The target is a GIY-YIG domain-containing protein from an uncultured Caudovirales phage.

Target sequence: MKRKLAGIYKIEHSSGYYYIGMSVSIFERWQSHYTSIKINKHSSTEFMNLWNSTKPYEWTFSIIESISITEYKKVSQLKGKELEKGFRQLLLRTERNHMSQHSITWSLNKDKKYFS

Starting antibody Fv, numbered sequentially along each chain: VH: DVQLQESGPSLVKPSQTLSLTCSVTGDSISSGPWSWIRKFPGNRLEYMGYVSFNGNTKYNPSLKSRISITRDTSKNQYYLDLNSVTTEDTATYYCANIPNGYWGQGTLVTVSA VL: DIVLTQSPATLSVTPGNSVSLSCRASQSVSKNLHWYQQKSHESPRLLIKFATTLESGIPSRFSGSGSGTDFTLSINSVETEDFGMYFCQQDKRQPLTFGGGTKLEIK

Backbone model:
Amino acid sequence: MKRKLAGIYKIEHSSGYYYIGMSVSIFERWQSHYTSIKINKHSSTEFMNLWNSTKPYEWTFSIIESISITEYKKVSQLKGKELEKGFRQLLLRTERNHMSQHSITWSLNKDKKYFS
Amino acid sequence: DVQLQESGPSLVKPSQTLSLTCSVTGDSISSGPWSWIRKFPGNRLEYMGYVSFNGNTKYNPSLKSRISITRDTSKNQYYLDLNSVTTEDTATYYCANIPNGYWGQGTLVTVSA
Amino acid sequence: DIVLTQSPATLSVTPGNSVSLSCRASQSVSKNLHWYQQKSHESPRLLIKFATTLESGIPSRFSGSGSGTDFTLSINSVETEDFGMYFCQQDKRQPLTFGGGTKLEIK
């Protein structure tokens, strides 16, 4: 079984703007961000526009909080599709908590409702 | 090294428009938020607003009907226009990139007849 | 608007002693609270970012603490170059706001 790093991550530009996200596989998600921006199909127009007008070395990708699906499986006793659904909801709730702790002012996220 | 420099008149008459320029060196203004802040006599700081990397603006509601912030990316400059000034607008005006803590030297603007 | 209340308004200290400056927000800013120093005829100088992170080039005698609504800037063993105004600033949400300042002066 290949290891997947799940959790909450932050993508920051040196100007002070940032993007908060979650994934069951953070490194695959980071590649997906790059791909969707390159083909002009990223859902966040602000993130895409800033990326395309800047240099890659001005950006920092970091993990805010990693979350173990193995530990979640042990605690929840869930299996199969119920495990996947439950773990995704855990990631979403954790993402919302991190968003609420971050400034709405500098966020590149399209949906800003949890940056209270 | 990023440097910001304010320029413009030091004296403006009431009812006129206060116009200032911020010249930025060491970084492109097309990639970051660029703000105007003023300090009144008595050391009170007031955030006025900013222009974002995409040219959109956000203004302090207290100034919304009077303030305009614009930029010229080819000159690496951004600007403040404050309409219908009164003596209460007498202050030292700073340009800044707030997230990184980069500030200009400040320019005192006096509003008097 | 998020109101930042700094106390005391003026703090007199003999060089070599330590001080703490308070900033209280009218609502939670999480860690989106920053500290500036401003000496006479100078622009503001960023000291502490995100409540606790010391900016590059700032002496280690400066430190920050707090989260939510209550924040403290501490200066261990005040030096003569530290006298001036200190401001807290929040960027959690618009409009950005500053505290009223604390004047640190020689006793």

Every structure and every effect on binding here is predicted by a model rather than measured.

## Design 1

We change VH Pro99 to His and VL Asn32 to Leu. The proline rests against target Gly16 and Trp106; the asparagine meets target Ser103 and hydrogen-bonds to the Gln101 backbone. Per the model, the pair probably impairs recognition severely. No reliable pose emerges, so the starting design remains the baseline.

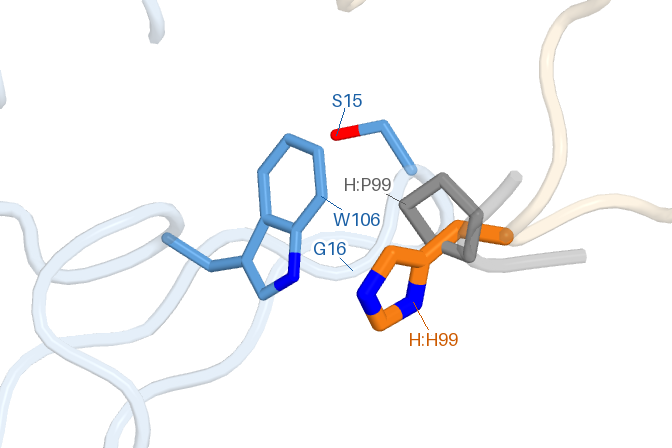
VH Pro99 to His near target Ser15, Gly16 and Trp106, with the old side chain gray, the new orange and the target blue. In every panel, a dashed line is a polar contact in that particular model; only those that persist from model to model count as bonds in the text.

## Design 2

Next come VH Gly32 to Leu and VH Pro33 to Glu. The glycine grazes target Ser15 and Tyr17, while the proline packs against both and Trp106. With these mutations, predicted affinity falls sharply. The pose is uncertain, though a carboxylate between two aromatic rings could be costly.

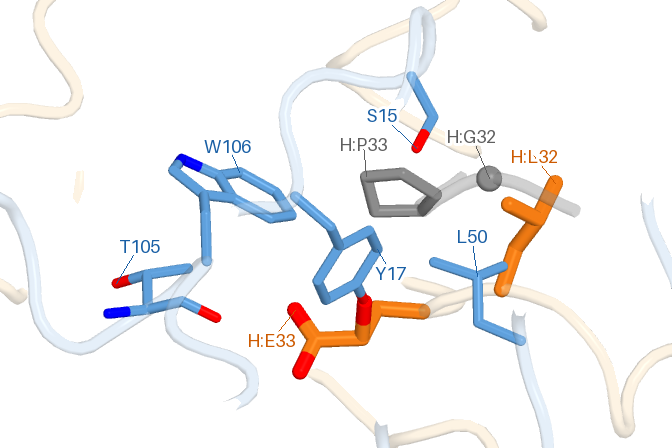
VH Gly32 to Leu and Pro33 to Glu near target Ser15, Tyr17 and Trp106.

## Design 3

VL Lys92 to Gly accompanies VL Leu96 to Val. The lysine hydrogen-bonds to target Ser100, His102, Ser103 and Ile104, and the leucine touches target Trp106. This is expected to weaken the complex greatly. The model cannot place the antibody confidently; glycine may both remove side-chain bonds and loosen CDR-L3.

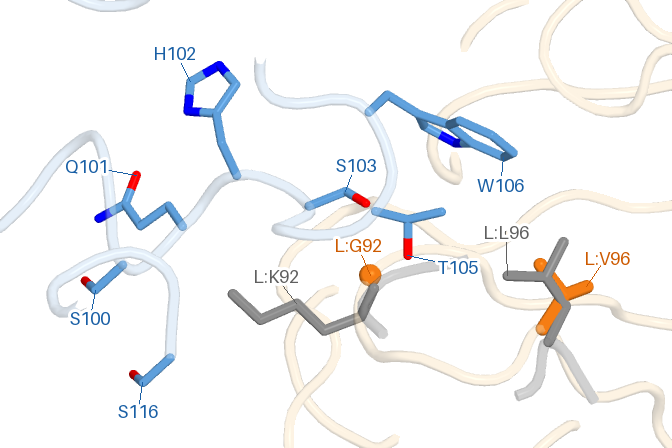
VL Lys92 to Gly and Leu96 to Val, overlaid on the baseline pose, near target Ser100, His102 and Trp106.

## Design 4

We combine VH Gly32 to Asn, VH Lys58 to Tyr, VL Arg93 to Ser and VL Gln94 to Leu. Of the old residues, only the glutamine makes substantial contact, with target Thr105. The model suggests much poorer recognition. With no dependable pose, the contacts do not explain so large a loss.

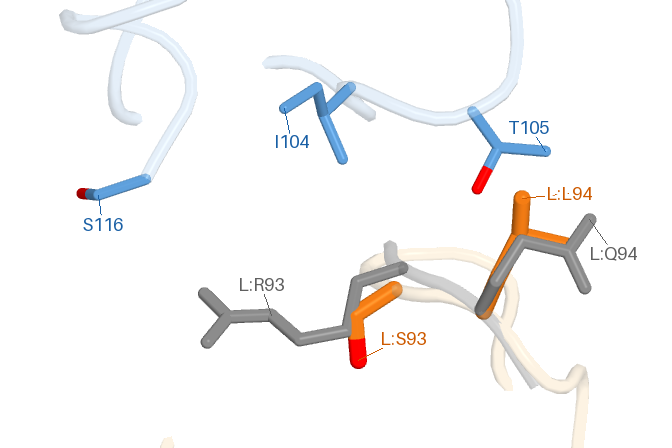
VL Arg93 to Ser and Gln94 to Leu, overlaid on the baseline pose, near target Ile104, Thr105 and Ser116.

## Design 5

VH Pro33 to Thr replaces the ring against target Tyr17 and Trp106. VL Asp91 to Ser replaces a residue that hydrogen-bonds to target Trp106 and, through its backbone, Ser103 and Thr105. Computed affinity drops steeply, and the pose is unresolved. Serine may be too short to reach the indole.

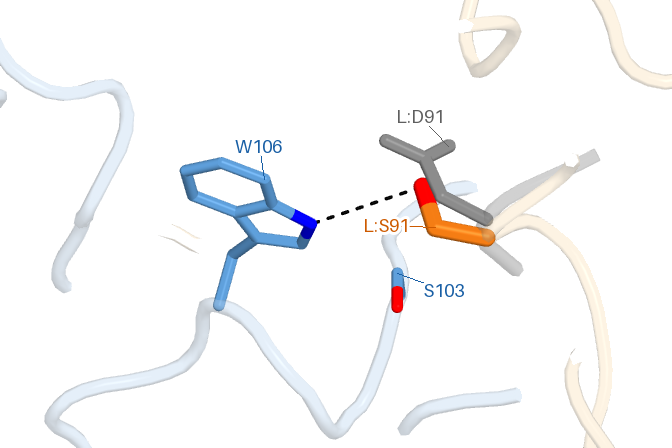
VL Asp91 to Ser near target Ser103 and Trp106.

## Design 6

VL Asp91 to Ser returns with VH Ile98 to Val, trimming a residue that only brushes target Trp106. The complex is expected to be far weaker. No pose is trustworthy, but the mildness of the valine mutation casts suspicion on losing the aspartate.

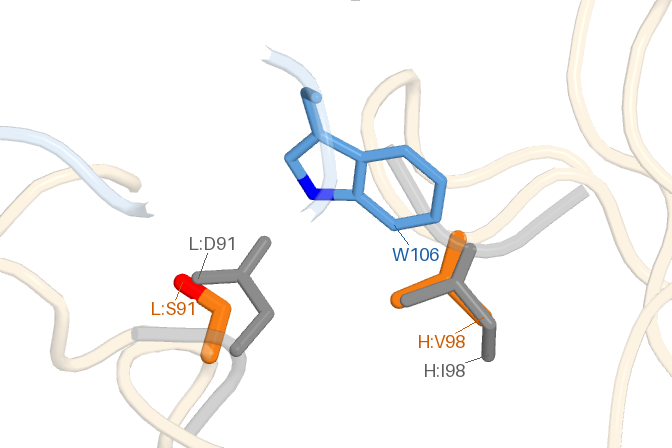
VL Asp91 to Ser and VH Ile98 to Val near target Trp106.

## Design 7

VH Pro33 to Ile and VH Pro99 to Met replace both prolines touching target Trp106. According to the model, recognition probably suffers badly. No convincing arrangement appears, so hydrophobicity alone may not replace the prolines' compact shape.

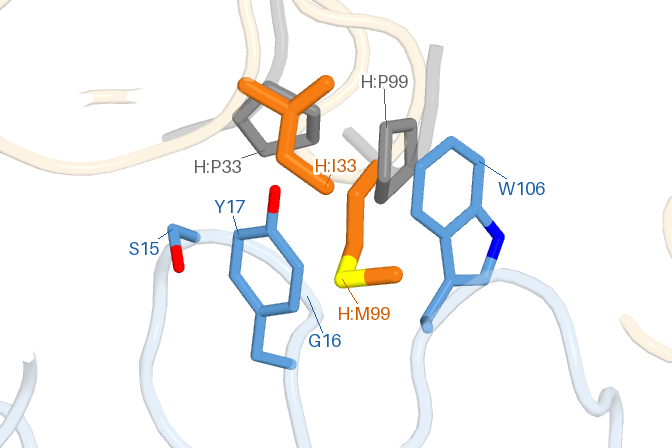
VH Pro33 to Ile and Pro99 to Met, overlaid on the baseline pose, near target Gly16, Tyr17 and Trp106.

## Design 8

We try VH Ser30 to Ile and VH Ser31 to His. The first serine skims target Ser53; the second hydrogen-bonds through its backbone to target Ser15. Predicted affinity plunges. The placement is unreliable, though two larger side chains might crowd CDR-H1.

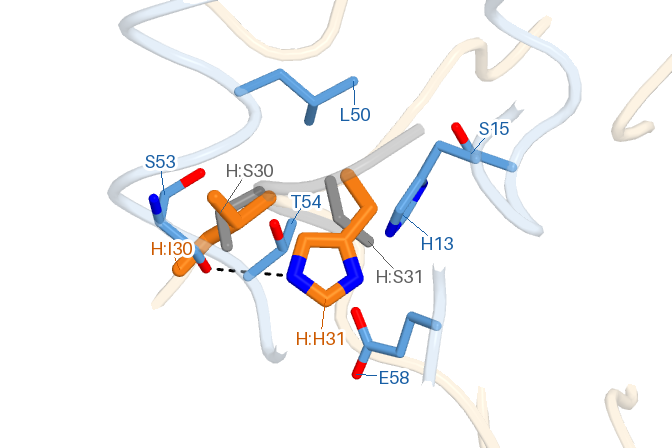
VH Ser30 to Ile and Ser31 to His near target Ser15, Leu50 and Ser53.

## Design 9

VH Gly32 to Arg and VH Pro99 to Gly join VL Ser30 to Asn and VL Asn32 to Ser. The VH pair borders target Ser15 through Tyr17 and Trp106; the VL pair contacts target Gln101 and Ser103. We expect a much weaker complex. The model settles on no pose, and lost packing at VH 99 is one possible cause.

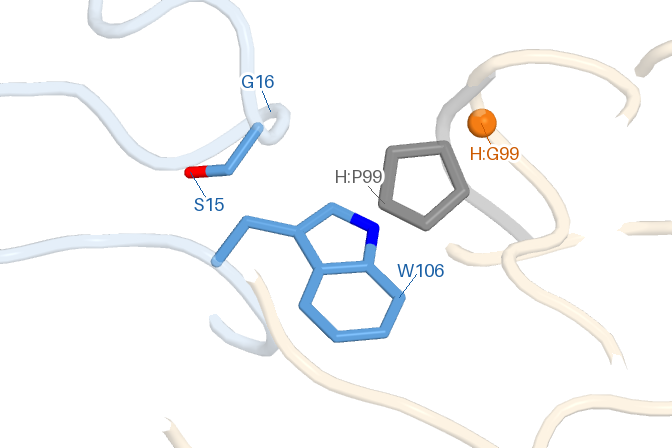
VH Pro99 to Gly, overlaid on the baseline pose, near target Ser15, Gly16 and Trp106.

## Design 10

Still on the starting design, we make VH Gly32 to Gln and VL Ser30 to Tyr. The glycine lightly touches target Ser15 and Tyr17, and the serine lies against target Gln101. Per the model, this probably enhances recognition, and it becomes the baseline.

The glutamine packs against target Ser15, while the tyrosine spans target Ser100 and Gln101. VL Lys92 gains packing with target His102, although VH Ser31 and Pro33 lose interactions with target Ser15, and VH Pro99 with target Gly16. Broader coverage by the larger side chains plausibly outweighs those losses, but neither mutation can be credited alone.

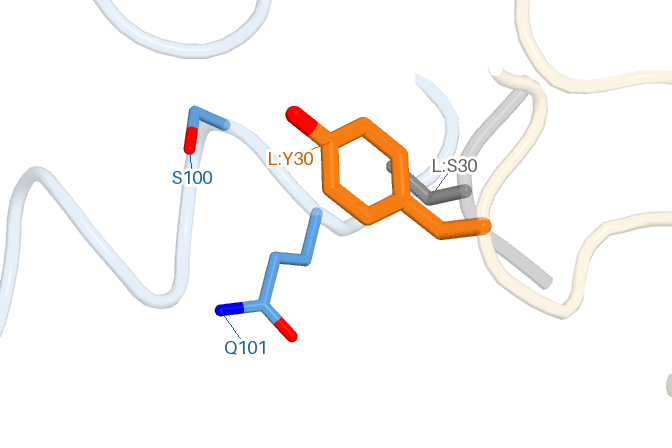
VL Ser30 to Tyr near target Ser100 and Gln101.

## Design 11

VH Pro33 to Ala, VH Tyr50 to Asp and VL Asp91 to Tyr all alter neighbors of target Trp106, while VL Tyr30 to Trp enlarges the ring over target Ser100 and Gln101. Modelled affinity falls far below the baseline. There is no credible pose; the pocket around the target's tryptophan is probably disrupted.

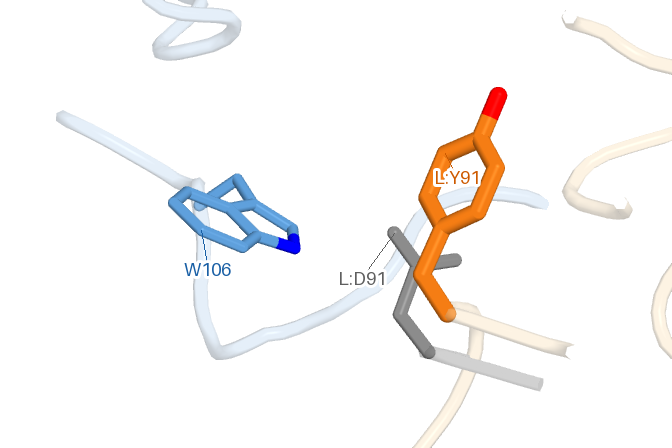
VL Asp91 to Tyr near target Trp106.

## Design 12

We pair VH Ser52 to Lys with VH Pro99 to Thr. The serine scarcely reaches target Tyr17, and the proline leans on target Trp106. These mutations are expected to strengthen the complex, and both enter the baseline.

The lysine forms a salt bridge with target Glu46. The threonine packs against target Gly16 and Trp106 and hydrogen-bonds to the Ser15 backbone. Its methyl and hydroxyl seem suited to this partly aromatic, partly polar spot, though the gain could equally come from the charge pair.

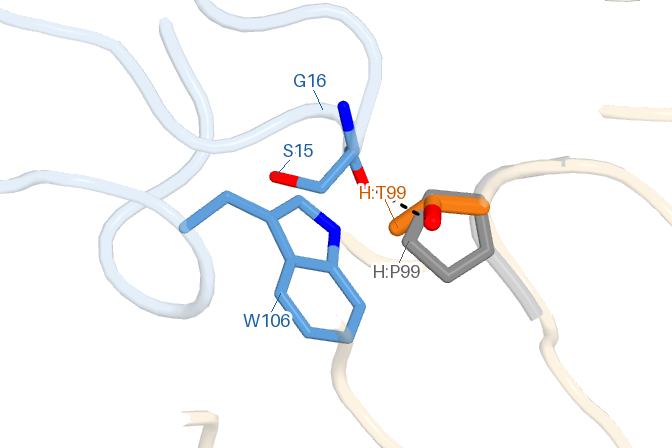
VH Pro99 to Thr near target Ser15, Gly16 and Trp106.

## Design 13

VH Ser31 to Met comes with VH Phe53 to Met. The serine now makes only glancing contacts, whereas the phenylalanine nestles among target Tyr17, Glu46, Leu50 and Leu108. The model indicates that recognition is probably greatly impaired. It offers no firm pose; a flexible chain may fill this site less well than a flat ring.

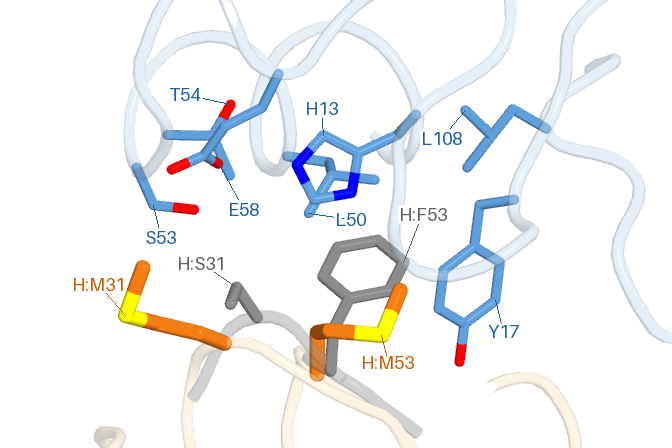
VH Ser31 to Met and Phe53 to Met, overlaid on the baseline pose, near target Tyr17, Leu50 and Leu108.

## Design 14

VH Phe53 to Leu replaces the same ring, and VH Asn54 to Glu changes a residue grazing target Glu46. With both in place, predicted affinity drops heavily. The geometry is uncertain, but losing the ring and bringing an acid near the target's glutamate could each hurt.

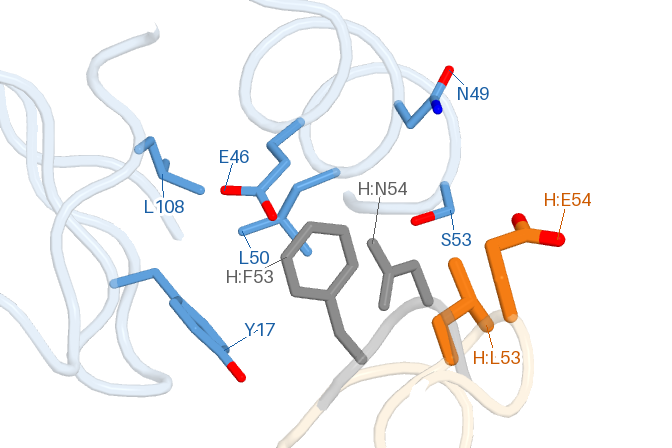
VH Phe53 to Leu and Asn54 to Glu, overlaid on the baseline pose, near target Tyr17, Glu46 and Leu50.

## Design 15

We make VH Lys52 to Tyr and VH Asn100 to Glu. The lysine pairs with target Glu46, and the asparagine brushes target Ser14 and Ser15. The complex is expected to weaken drastically. New contacts cannot be read reliably, but tyrosine cannot keep the salt bridge, which likely contributes.

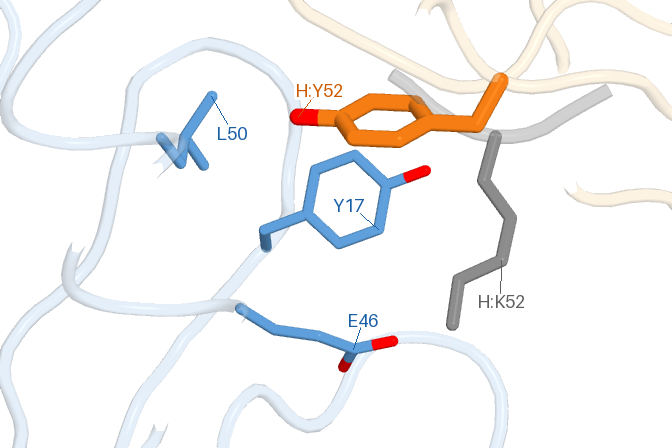
VH Lys52 to Tyr, overlaid on the baseline pose, near target Tyr17, Glu46 and Leu50.

## Design 16

This design carries VH Pro33 to Asn, VH Asn54 to Ser, VH Thr99 to Ser and VL Leu96 to Val. The proline and threonine press against target Trp106; the other two now touch the target only lightly. Per the model, recognition is probably far worse. No clear pose survives, perhaps because there is less nonpolar surface around the indole.

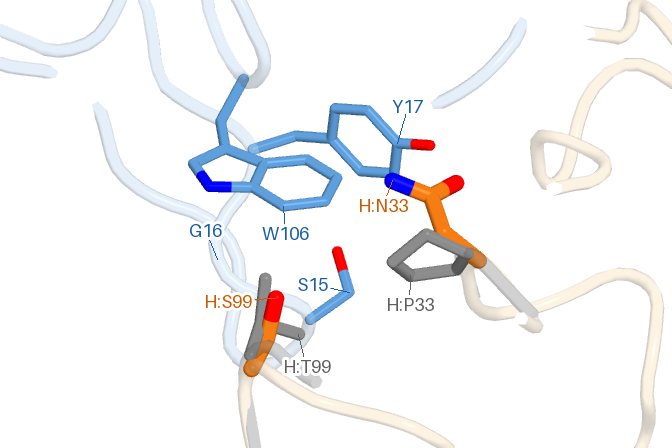
VH Pro33 to Asn and Thr99 to Ser, overlaid on the baseline pose, near target Ser15, Tyr17 and Trp106.

## Design 17

We combine VH Ser30 to Arg, VH Tyr50 to Leu, VH Phe53 to His and VL Asn32 to Tyr. The serine has no steady contact, the old tyrosine touches target Trp106, and the phenylalanine sits among target Tyr17, Glu46, Leu50 and Leu108. The asparagine meets target Ser103 and the Gln101 backbone. Predicted affinity rises, and all four join the baseline.

VH His53 packs against target Tyr17, Glu46, Asn49 and Leu50, adding hydrogen bonds to Tyr17 and the Glu46 backbone. VL Tyr32 covers target His102 and Ser103 and hydrogen-bonds to the latter's backbone. VH Leu50 keeps contact with target Trp106, VH Lys52 gains packing with target Tyr17, and VH Arg30 merely skims the surface. Rings that both pack and hydrogen-bond plausibly explain the gain, although no mutation is isolated.

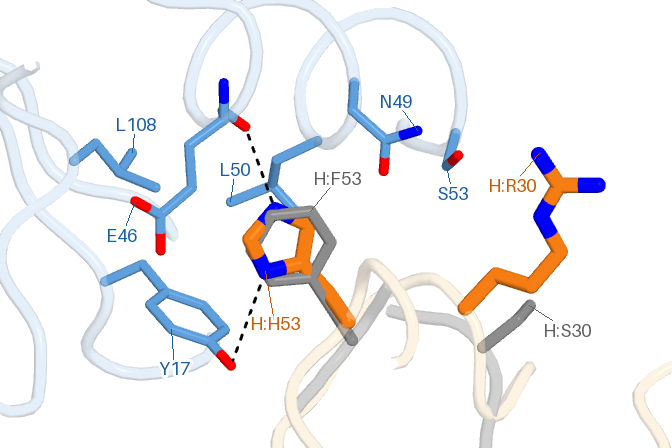
VH Phe53 to His and Ser30 to Arg near target Tyr17, Glu46, Leu50 and Ser53.

## Design 18

VH Arg30 to Leu accompanies VH Leu50 to Phe. The arginine grazes target Leu50 and Ser53, and the old leucine rests on target Trp106. The pair is expected to weaken the complex, so the baseline stays.

The pose shifts: VH Phe50 finds no steady contact, and VH Leu30 only brushes target Ser53. VH Gln32 and Pro33 lose their packing, which new contacts, including a salt bridge from VL Lys31 to target Glu12, apparently do not offset. Since tyrosine fits at VH 50 in earlier baselines, ring size alone does not explain this.

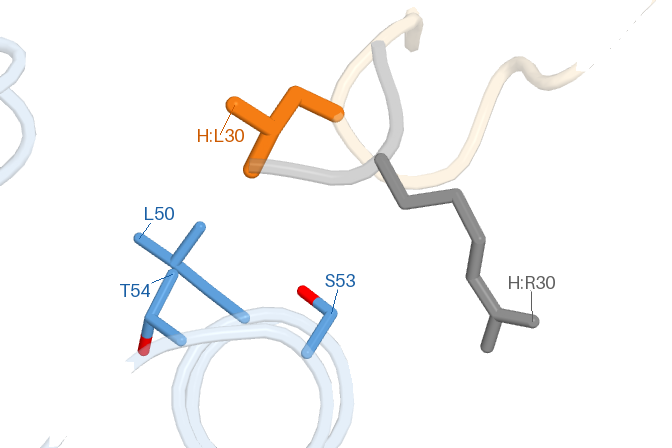
VH Arg30 to Leu near target Leu50, Ser53 and Thr54.

## What the target wants

Design 17 is the best overall, with a confidently modelled interface and far better predicted binding than the start. It carries VH Arg30, Gln32, Leu50, Lys52, His53 and Thr99, plus VL Tyr30 and Tyr32.

Final sequence: VH: DVQLQESGPSLVKPSQTLSLTCSVTGDSIRSQPWSWIRKFPGNRLEYMGLVKHNGNTKYNPSLKSRISITRDTSKNQYYLDLNSVTTEDTATYYCANITNGYWGQGTLVTVSA VL: DIVLTQSPATLSVTPGNSVSLSCRASQSVYKYLHWYQQKSHESPRLLIKFATTLESGIPSRFSGSGSGTDFTLSINSVETEDFGMYFCQQDKRQPLTFGGGTKLEIK

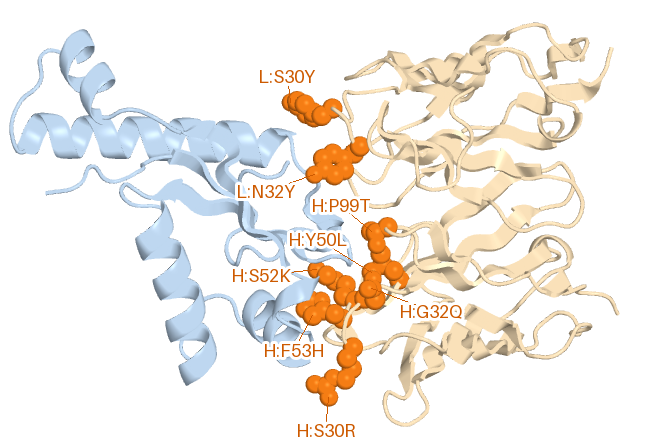
The final complex, with the target pale blue, the antibody pale orange and the mutated side chains as orange spheres.

The predictions favor enclosing target Trp106 with proline at VH 33, leucine at VH 50, threonine at VH 99 and a hydrogen-bonding aspartate at VL 91. Around target Tyr17 and Glu46, they favor a positive charge at VH 52, despite nearby target Lys112, and a flat, preferably polar ring at VH 53. Target Ser100 through Ile104 suits tyrosines at VL 30 and 32 and the hydrogen bonds of VL Lys92, while neutral amides at VH 32 and 100 meet target Ser15 and Ser14.

Because mutations always come in groups, these preferences are inferences. With that caution, the predictions argue against replacing VH Pro33, VL Asp91 or VL Lys92, putting methionine or leucine at VH 53, or adding acids beside target Glu46 or the target's aromatic patch.